The target was a thioesterase family protein from Pseudonocardia sp. ICBG601.

Target sequence: MSLFYVVPDDQLVPDLHPHLGAFRRGEHVFATGYLIGLLEAPCLTYLWRRARAGQTPVGTRVEVAHRAPAIPGDRLHVTARRTSTTGNRSVFAVTAVDQHGVLVADGHVTARLVDTAAFRARLRQRAIGRAA

Starting minibinder sequence: QLKLYFEIDLDDSGLSLKEFVLEMFGTTGKSDKAEELAEEFLELLEKKGIKEFDPDAFMDAFVDFAQKNKMKAYAAYDSDDKYYLFYAELPKN

This is the structural model for those sequences.
Amino acid sequence: MSLFYVVPDDQLVPDLHPHLGAFRRGEHVFATGYLIGLLEAPCLTYLWRRARAGQTPVGTRVEVAHRAPAIPGDRLHVTARRTSTTGNRSVFAVTAVDQHGVLVADGHVTARLVDTAAFRARLRQRAIGRAA
Amino acid sequence: QLKLYFEIDLDDSGLSLKEFVLEMFGTTGKSDKAEELAEEFLELLEKKGIKEFDPDAFMDAFVDFAQKNKMKAYAAYDSDDKYYLFYAELPKN
């Protein structure tokens, strides 16, 4: 699964959690937190296309090395390759390379196809318990 | 905001490169701006020597075109399933 992405100007370190000083003070580069979501995107797209009725893909683990900065206007080519499938669990090897061939990130994403109704039932039960 | 969203499972008997681009930009509905951008993109593809649909070259050209026009954009494909997705936020004026 390949994904081509233009880094926007509103996904920089200060944008990740703008009320948190640790990020607000950060450099104006593509945030690792947004990069993690970008690396998950082709993995989840792959799983959504293969999900049966009543299944939902849920990301459970991300391991990433953020090796180089990216700035607004940079073009990233993200590649995801499934390396393992066990039951409802999939593991993907992921990379992101910029328009100059620089390796921006690499790592692994783990996701599971879960029963949508069961997952939503657990969320409703959690919300009821919180209000109580 | 005028949006390009083109999601397709492409058959090997598929569209010419020009037909593909026109269909892709046609997803925005009827718009003079979308037609103008489609023609400009076709010119960029010709300038880059892209004469047939090669996903890597085509999608890199698409996001390069989007960046040059200050559009948020992405493109994705899965060659195993012949799946293609394009997204861009086009200027309205």

Nothing was measured at the bench; all structures and effects on binding are computational predictions.

## Variant 1: positions 63 and 75

Mutating binder Val63 to Ile and Ala75 to Phe was predicted to destabilize the complex severely. In the parent sequence, Val63 on helix 3 lay against target Phe4, Val6 and Arg75, while Ala75 on strand 2 formed a backbone hydrogen bond with target Phe4. The variant had no reliable binding pose. Added bulk may have crowded target Phe4, though either mutation could have been responsible.

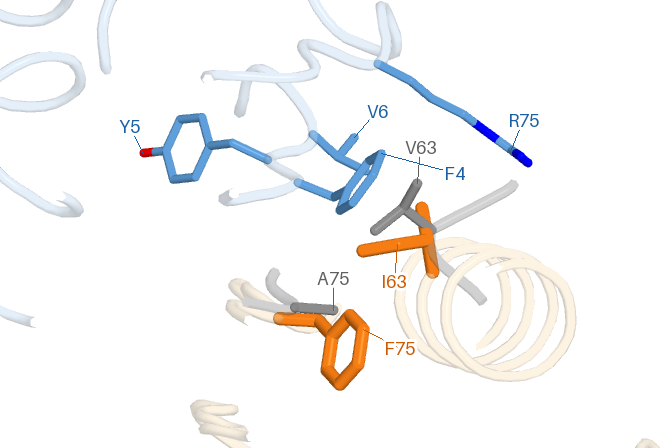
Binder Val63 to Ile and Ala75 to Phe, with old side chains in gray, new ones in orange, and target Phe4, Tyr5, Val6 and Arg75 in blue. These views use one predicted model apiece and draw its polar contacts as dashes; only those that persist from model to model count as bonds in the text.

## Variant 2: positions 64 and 73

With binder Asp64 changed to Ile and Ala73 to Tyr, the variant ranked far lower than the parent sequence. Asp64 on helix 3 had formed a salt bridge with target Arg75, and Ala73 on strand 2 had paired with the backbone of target Val6. The binder could no longer be placed with confidence, perhaps because of the lost charge, the large ring beside the paired strands, or both.

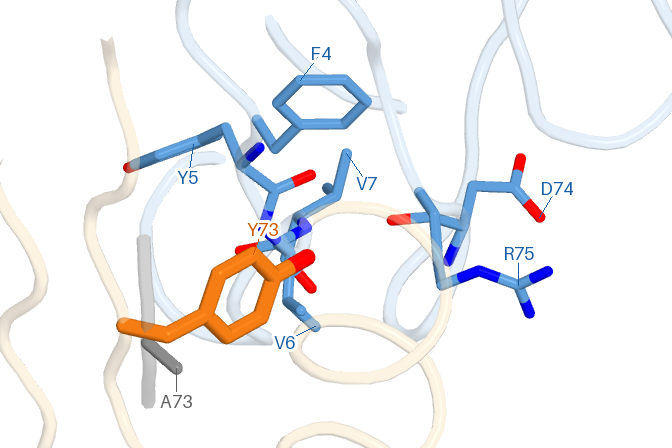
Binder Ala73 to Tyr, laid onto the parent's pose near target Phe4, Tyr5, Val6 and Arg75.

## Variant 3: positions 56 and 81

Binder mutations Asp56 to Gly and Asp81 to Thr were together expected to reduce affinity. Glycine in helix 3 kept little of the aspartate's contact with target Phe4, and neutral Thr81, in a loop, gave up the salt bridge to target Arg50. Packing was also lost between binder Asp60 and target Phe4, and between binder Tyr83 and target Met1, so the cost may have been spread over both regions.

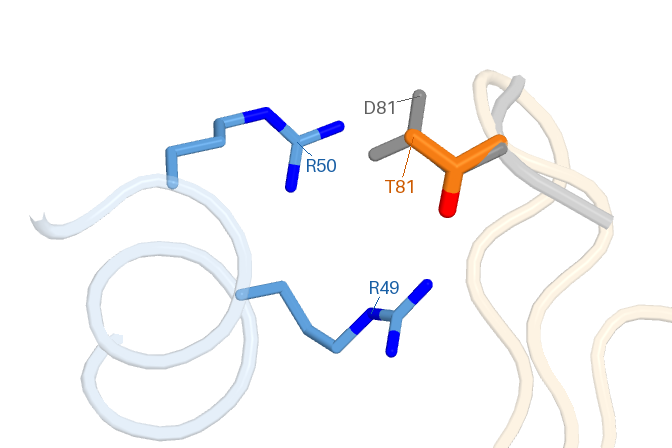
Binder Asp81 to Thr beside target Arg49 and Arg50.

## Variant 4: positions 63 and 77

A binder carrying Val63 to His and Tyr77 to Lys scored far below the parent sequence. Tyr77 on strand 2 had bonded to the backbone of target Ser2 and rested against target Ser2 and Phe4. No dependable pose emerged. Both mutations put more polar groups beside target Phe4, which plausibly spoiled the nonpolar surroundings of its ring.

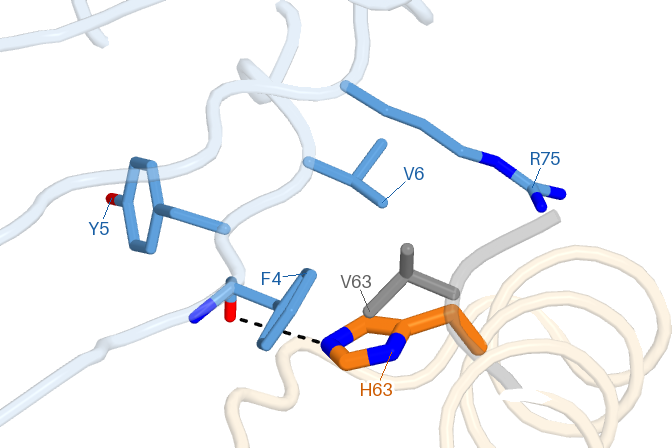
Binder Val63 to His with target Phe4, Tyr5, Val6 and Arg75.

## Variant 5: positions 59 and 74

Changing binder Met59 to Ala and Tyr74 to Trp left the ranking about the same, and neither mutation was kept. Ala59 on helix 3 still touched target Phe4, while Trp74 on strand 2 retained target Leu3 but lost Tyr5. Binder Asp78 and Asp81 gained salt bridges to target Arg49 as binder Asp9 lost its own, and binder Asp80 gained a hydrogen bond to target Tyr46. Losses elsewhere, including the backbone bond from binder Ala73 to target Val6, may have offset these gains.

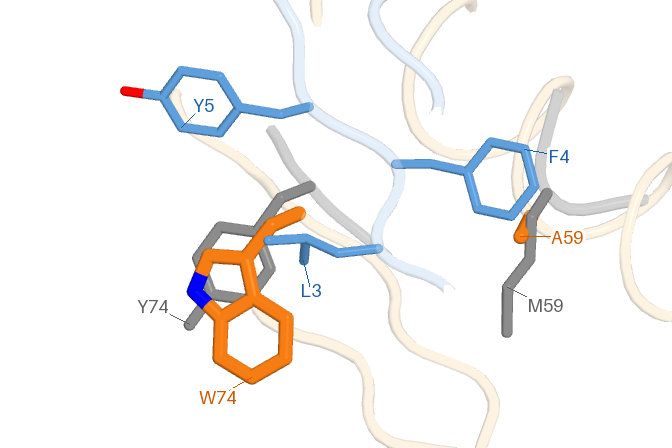
Binder Tyr74 to Trp and Met59 to Ala with target Leu3, Phe4 and Tyr5.

## Variant 6: position 75

On its own, binder Ala75 to Arg was expected to reduce affinity sharply. The alanine had paired with the backbone of target Phe4, whereas the variant had no trustworthy pose. Arginine can make the same backbone bond, so its long, charged side chain was the likely obstacle.

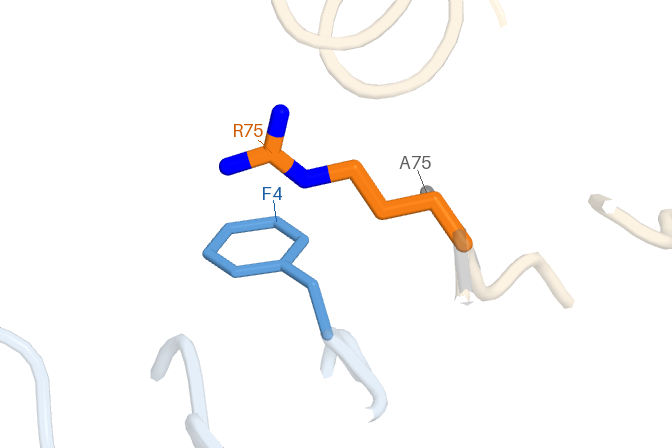
Binder Ala75 to Arg next to target Phe4.

## Variant 7: positions 75 and 77

Combining binder Ala75 to Met with Tyr77 to Val gave a much lower rank. Both original residues had bonded to the target's backbone, at Phe4 and Ser2 respectively, and the variant's placement was uncertain. The result again suggested little room at position 75, although losing the tyrosine's packing could also have mattered.

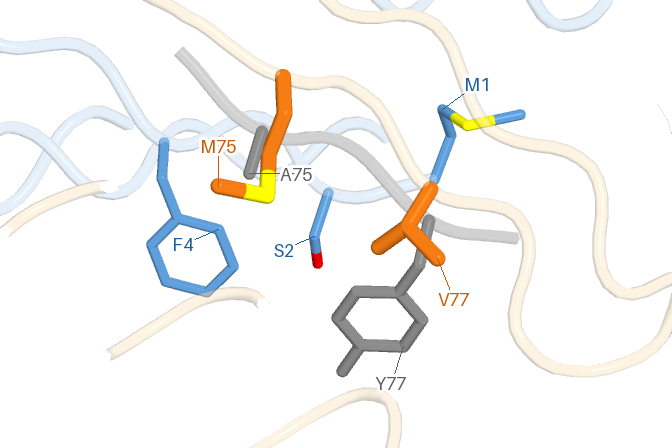
Binder Tyr77 to Val and Ala75 to Met with target Met1, Ser2 and Phe4.

## Variant 8: positions 60 and 63

Two mutations in binder helix 3, Asp60 to Trp and Val63 to Tyr, were predicted to destabilize the complex greatly. Both parent residues had touched target Phe4, and Asp60 had also paired with the charge of target Arg75. No convincing pose was found. Two large rings may have kept the helix from settling against the target, with the lost charge a further possible cost.

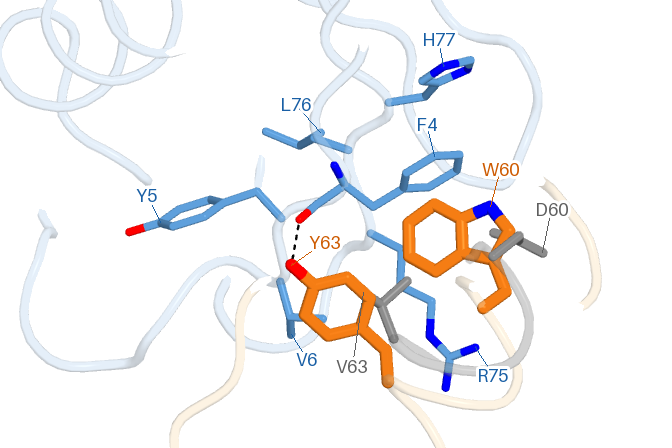
Binder Val63 to Tyr and Asp60 to Trp near target Phe4, Val6 and Arg75.

## Variant 9: an aromatic at position 78

The single binder mutation Asp78 to Phe scored far below the parent sequence. Asp78 on strand 2 had lain against target Met1 and formed a salt bridge with target Arg50. With phenylalanine the binding arrangement was unresolved, suggesting that a bulky, uncharged ring suited this basic patch poorly.

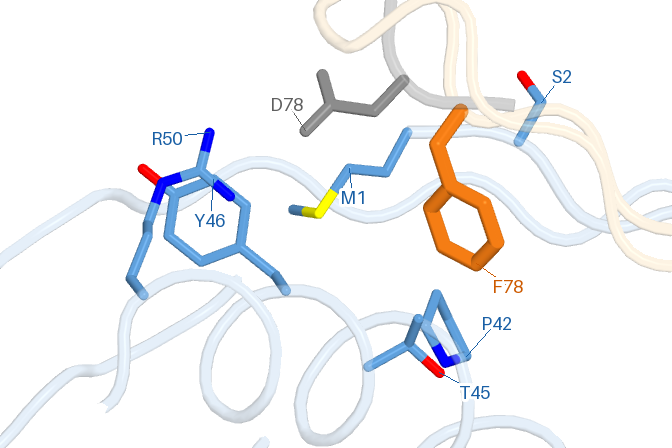
Binder Asp78 to Phe among target Met1, Pro42, Thr45, Tyr46 and Arg50.

## Variant 10: an acid at position 78

Binder Asp78 to Glu also ranked far lower. Glutamate kept the charge and added only one methylene, yet yielded no reliable pose. Charge alone therefore seemed insufficient, and the shorter aspartate may have fitted better between target Met1 and Arg50. The starting design remained the parent sequence.

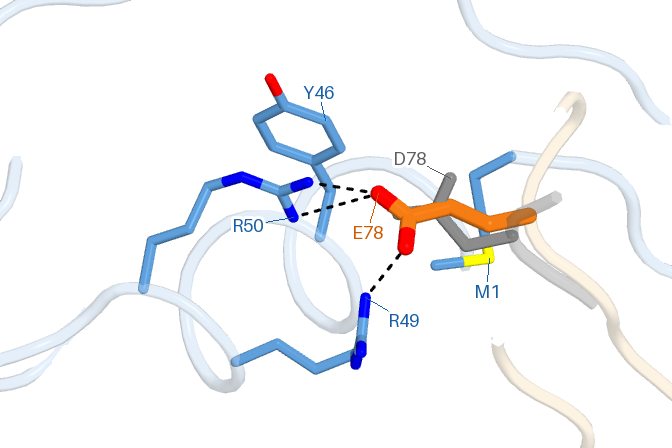
Binder Asp78 to Glu with target Met1, Tyr46, Arg49 and Arg50.

## Variant 11: positions 64 and 76

Binder Asp64 to Glu together with Ala76 to Ser ranked higher, and this variant became the parent sequence. Glu64 preserved the packing and salt bridge with target Arg75, while Ser76 on strand 2 touched target Leu3 as alanine had. The only new contact was elsewhere, a salt bridge from binder Asp81 to target Arg49. Contacts at the mutated sites did not explain the gain.

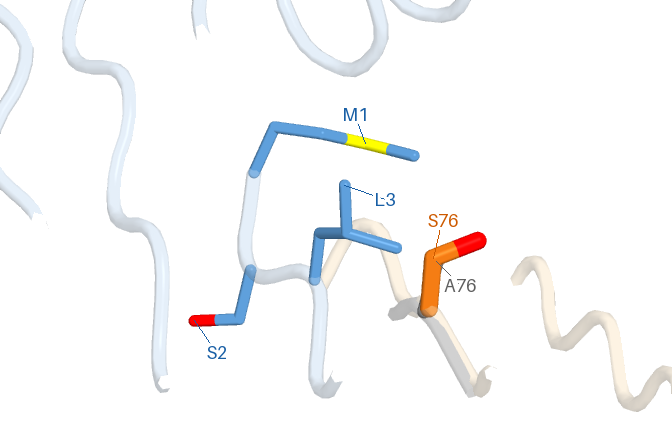
Binder Ala76 to Ser alongside target Met1, Ser2 and Leu3.

## Variant 12: positions 80 and 84

Mutating binder Asp80 to Glu and Tyr84 to Met was expected to enhance affinity, and both were carried forward. From its loop, Asp80 had only grazed target Arg50. Glu80 formed a salt bridge with it, and also packed against and hydrogen-bonded to target Tyr46. Binder Asp78 took over from Asp9 in pairing with target Arg49, and binder Tyr77 lost its packing against target Ser2.

Position 84 on strand 3 had no consistent target contact before or after. Glutamate's longer reach was thus the likelier explanation, though it was never tested alone.

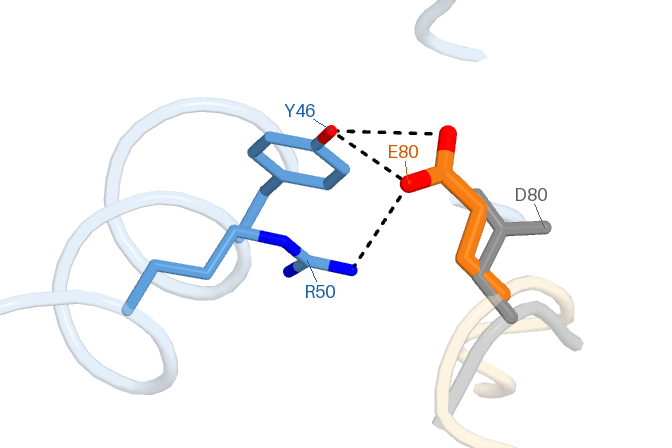
Binder Asp80 to Glu with target Tyr46 and Arg50.

## Variant 13: position 59

Binder Met59 to Ala scored about level with the parent sequence and was not adopted. Either side chain contacted target Phe4, suggesting that methionine's extra length contributed little.

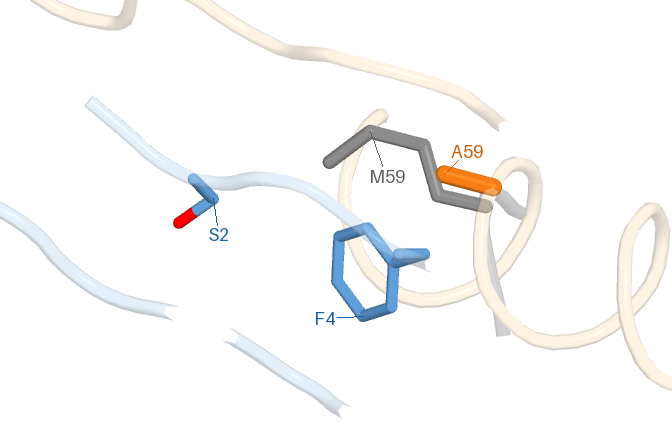
Binder Met59 to Ala near target Ser2 and Phe4.

## Variant 14: position 76

Changing binder Ser76 to Met was predicted to stabilize the complex, giving a new parent sequence. Serine had touched only target Leu3, whereas methionine also reached target Met1 and the helical residue Thr45. Its flexible, nonpolar chain probably filled space between the target's strand and helix.

Binder Asp9 regained its salt bridge to target Arg49. The gain came despite the loss of binder Glu64's salt bridge to target Arg75, and of packing by binder Asp56 and Asp78 against target Phe4 and Arg49, respectively.

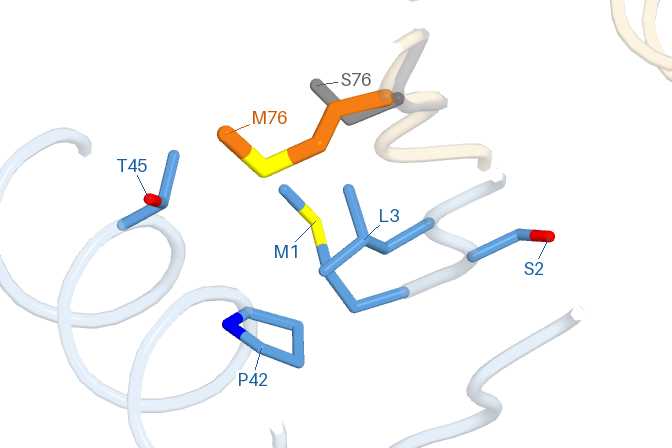
Binder Ser76 to Met among target Met1, Leu3, Pro42 and Thr45.

## Variant 15: positions 56 and 74

With Asp56 to Leu and Tyr74 to Phe, the binder scored above the parent sequence and replaced it. Position 56 still only brushed target Ser2 and Phe4, and Phe74 lay against target Leu3 and Tyr5 just as tyrosine had. These unchanged contacts offered no explanation. Lower polarity beside a largely nonpolar stretch of the target may have helped, but neither mutation was isolated.

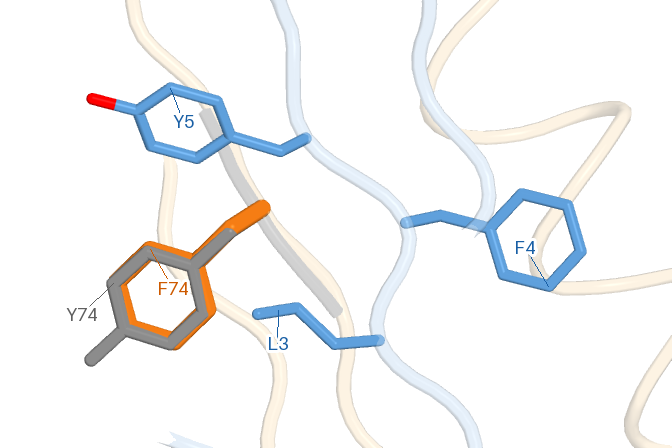
Binder Tyr74 to Phe with target Leu3, Phe4 and Tyr5.

## Variant 16: positions 60 and 67

Binder Asp60 to Ser and Gln67 to Glu were expected to leave affinity about unchanged, so the parent sequence stood. Ser60 maintained the contact with target Phe4. Glu67 on helix 3 kept glutamine's contacts with target Val6, Gly73 and Arg75 and added a salt bridge to that arginine. The bridge may have merely repaid the cost of drawing a charge out of water, or been offset by the serine.

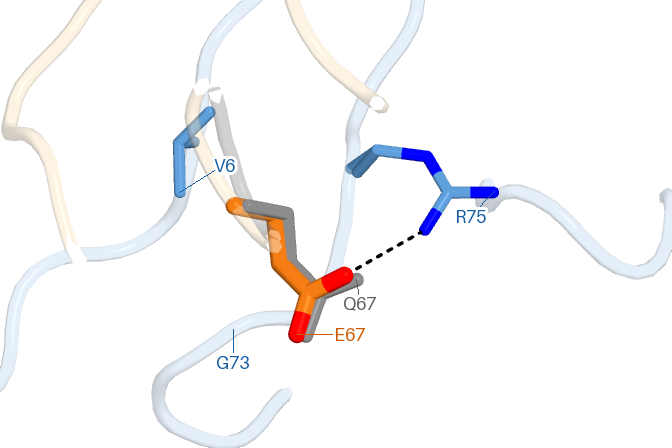
Binder Gln67 to Glu beside target Val6, Gly73 and Arg75.

## Variant 17: positions 67 and 78

Pairing binder Gln67 to Asp with Asp78 to Gly was predicted to destabilize the complex, and both were dropped. The shorter Asp67 formed a salt bridge with target Arg75 but stopped packing against it and target Val6. Gly78 lost the bridge to target Arg50 and most contact with target Met1. Binder Asp81 picked up contacts with target Arg49 and Arg50, and binder Leu56 with target Phe4, apparently without making up the difference.

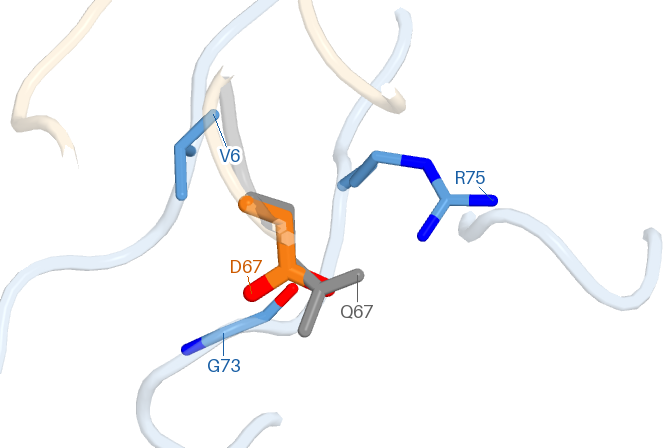
Binder Gln67 to Asp beside target Val6, Gly73 and Arg75.

## Variant 18: position 59 alongside Leu56

In this background, binder Met59 to Ala again ranked about the same, and methionine was retained. Ala59 still touched target Phe4, and binder Leu56 now packed against that residue too, possibly compensating for the smaller side chain.

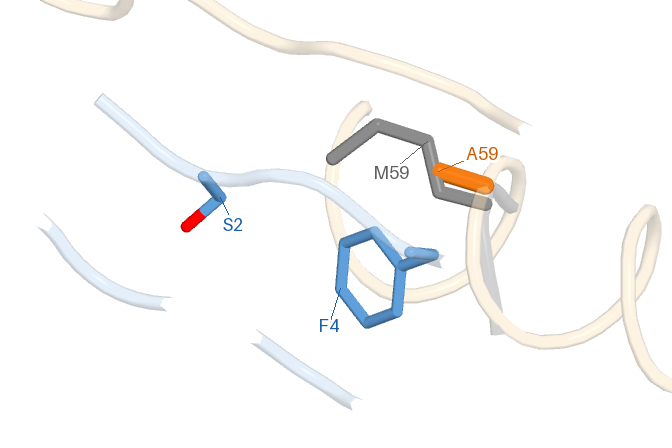
Binder Met59 to Ala with target Ser2 and Phe4.

## The resulting design

Variant 15 was the best overall, ranking far higher than the start with a confidently predicted interface. Its net mutations were Asp56 to Leu, Asp64 to Glu, Tyr74 to Phe, Ala76 to Met, Asp80 to Glu and Tyr84 to Met.

Final sequence: QLKLYFEIDLDDSGLSLKEFVLEMFGTTGKSDKAEELAEEFLELLEKKGIKEFDPLAFMDAFVEFAQKNKMKAFAMYDSEDKYMLFYAELPKN

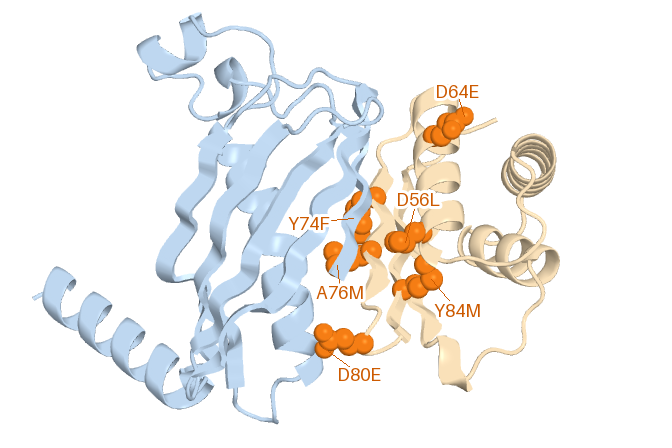
The whole final complex, with the target in pale blue, the binder in pale orange, and side chains that differ from the start as orange spheres.

## What the predictions favored

The modelled interface centered on strand pairing, with binder Ala73, Ala75 and Tyr77 bonded to the backbones of target Val6, Phe4 and Ser2. Between them, the predictions favored nonpolar side chains: Phe74 over target Leu3 and Tyr5, and Met76 reaching target Met1, Leu3 and Thr45. Met76 was the only gain traced to a single mutation.

On binder helix 3, compact Val63 covered target Phe4 and Val6, and Gln67 was long enough to span target Val6, Gly73 and Arg75. Position 59 accepted methionine or alanine, and a salt bridge to target Arg75 appeared dispensable. Acidic residues seemed more useful around target Tyr46, Arg49 and Arg50, where the best binder placed Asp9, Asp78, Glu80 and Asp81. At the strand's other end, binder Lys72 paired with target Asp10.

The predictions argued against replacing binder Asp78, even with glutamate, and against enlarging Ala75. Every variant that enlarged Val63 or Ala73, or replaced Tyr77, also ranked far lower, although each carried a second mutation that could have caused the drop.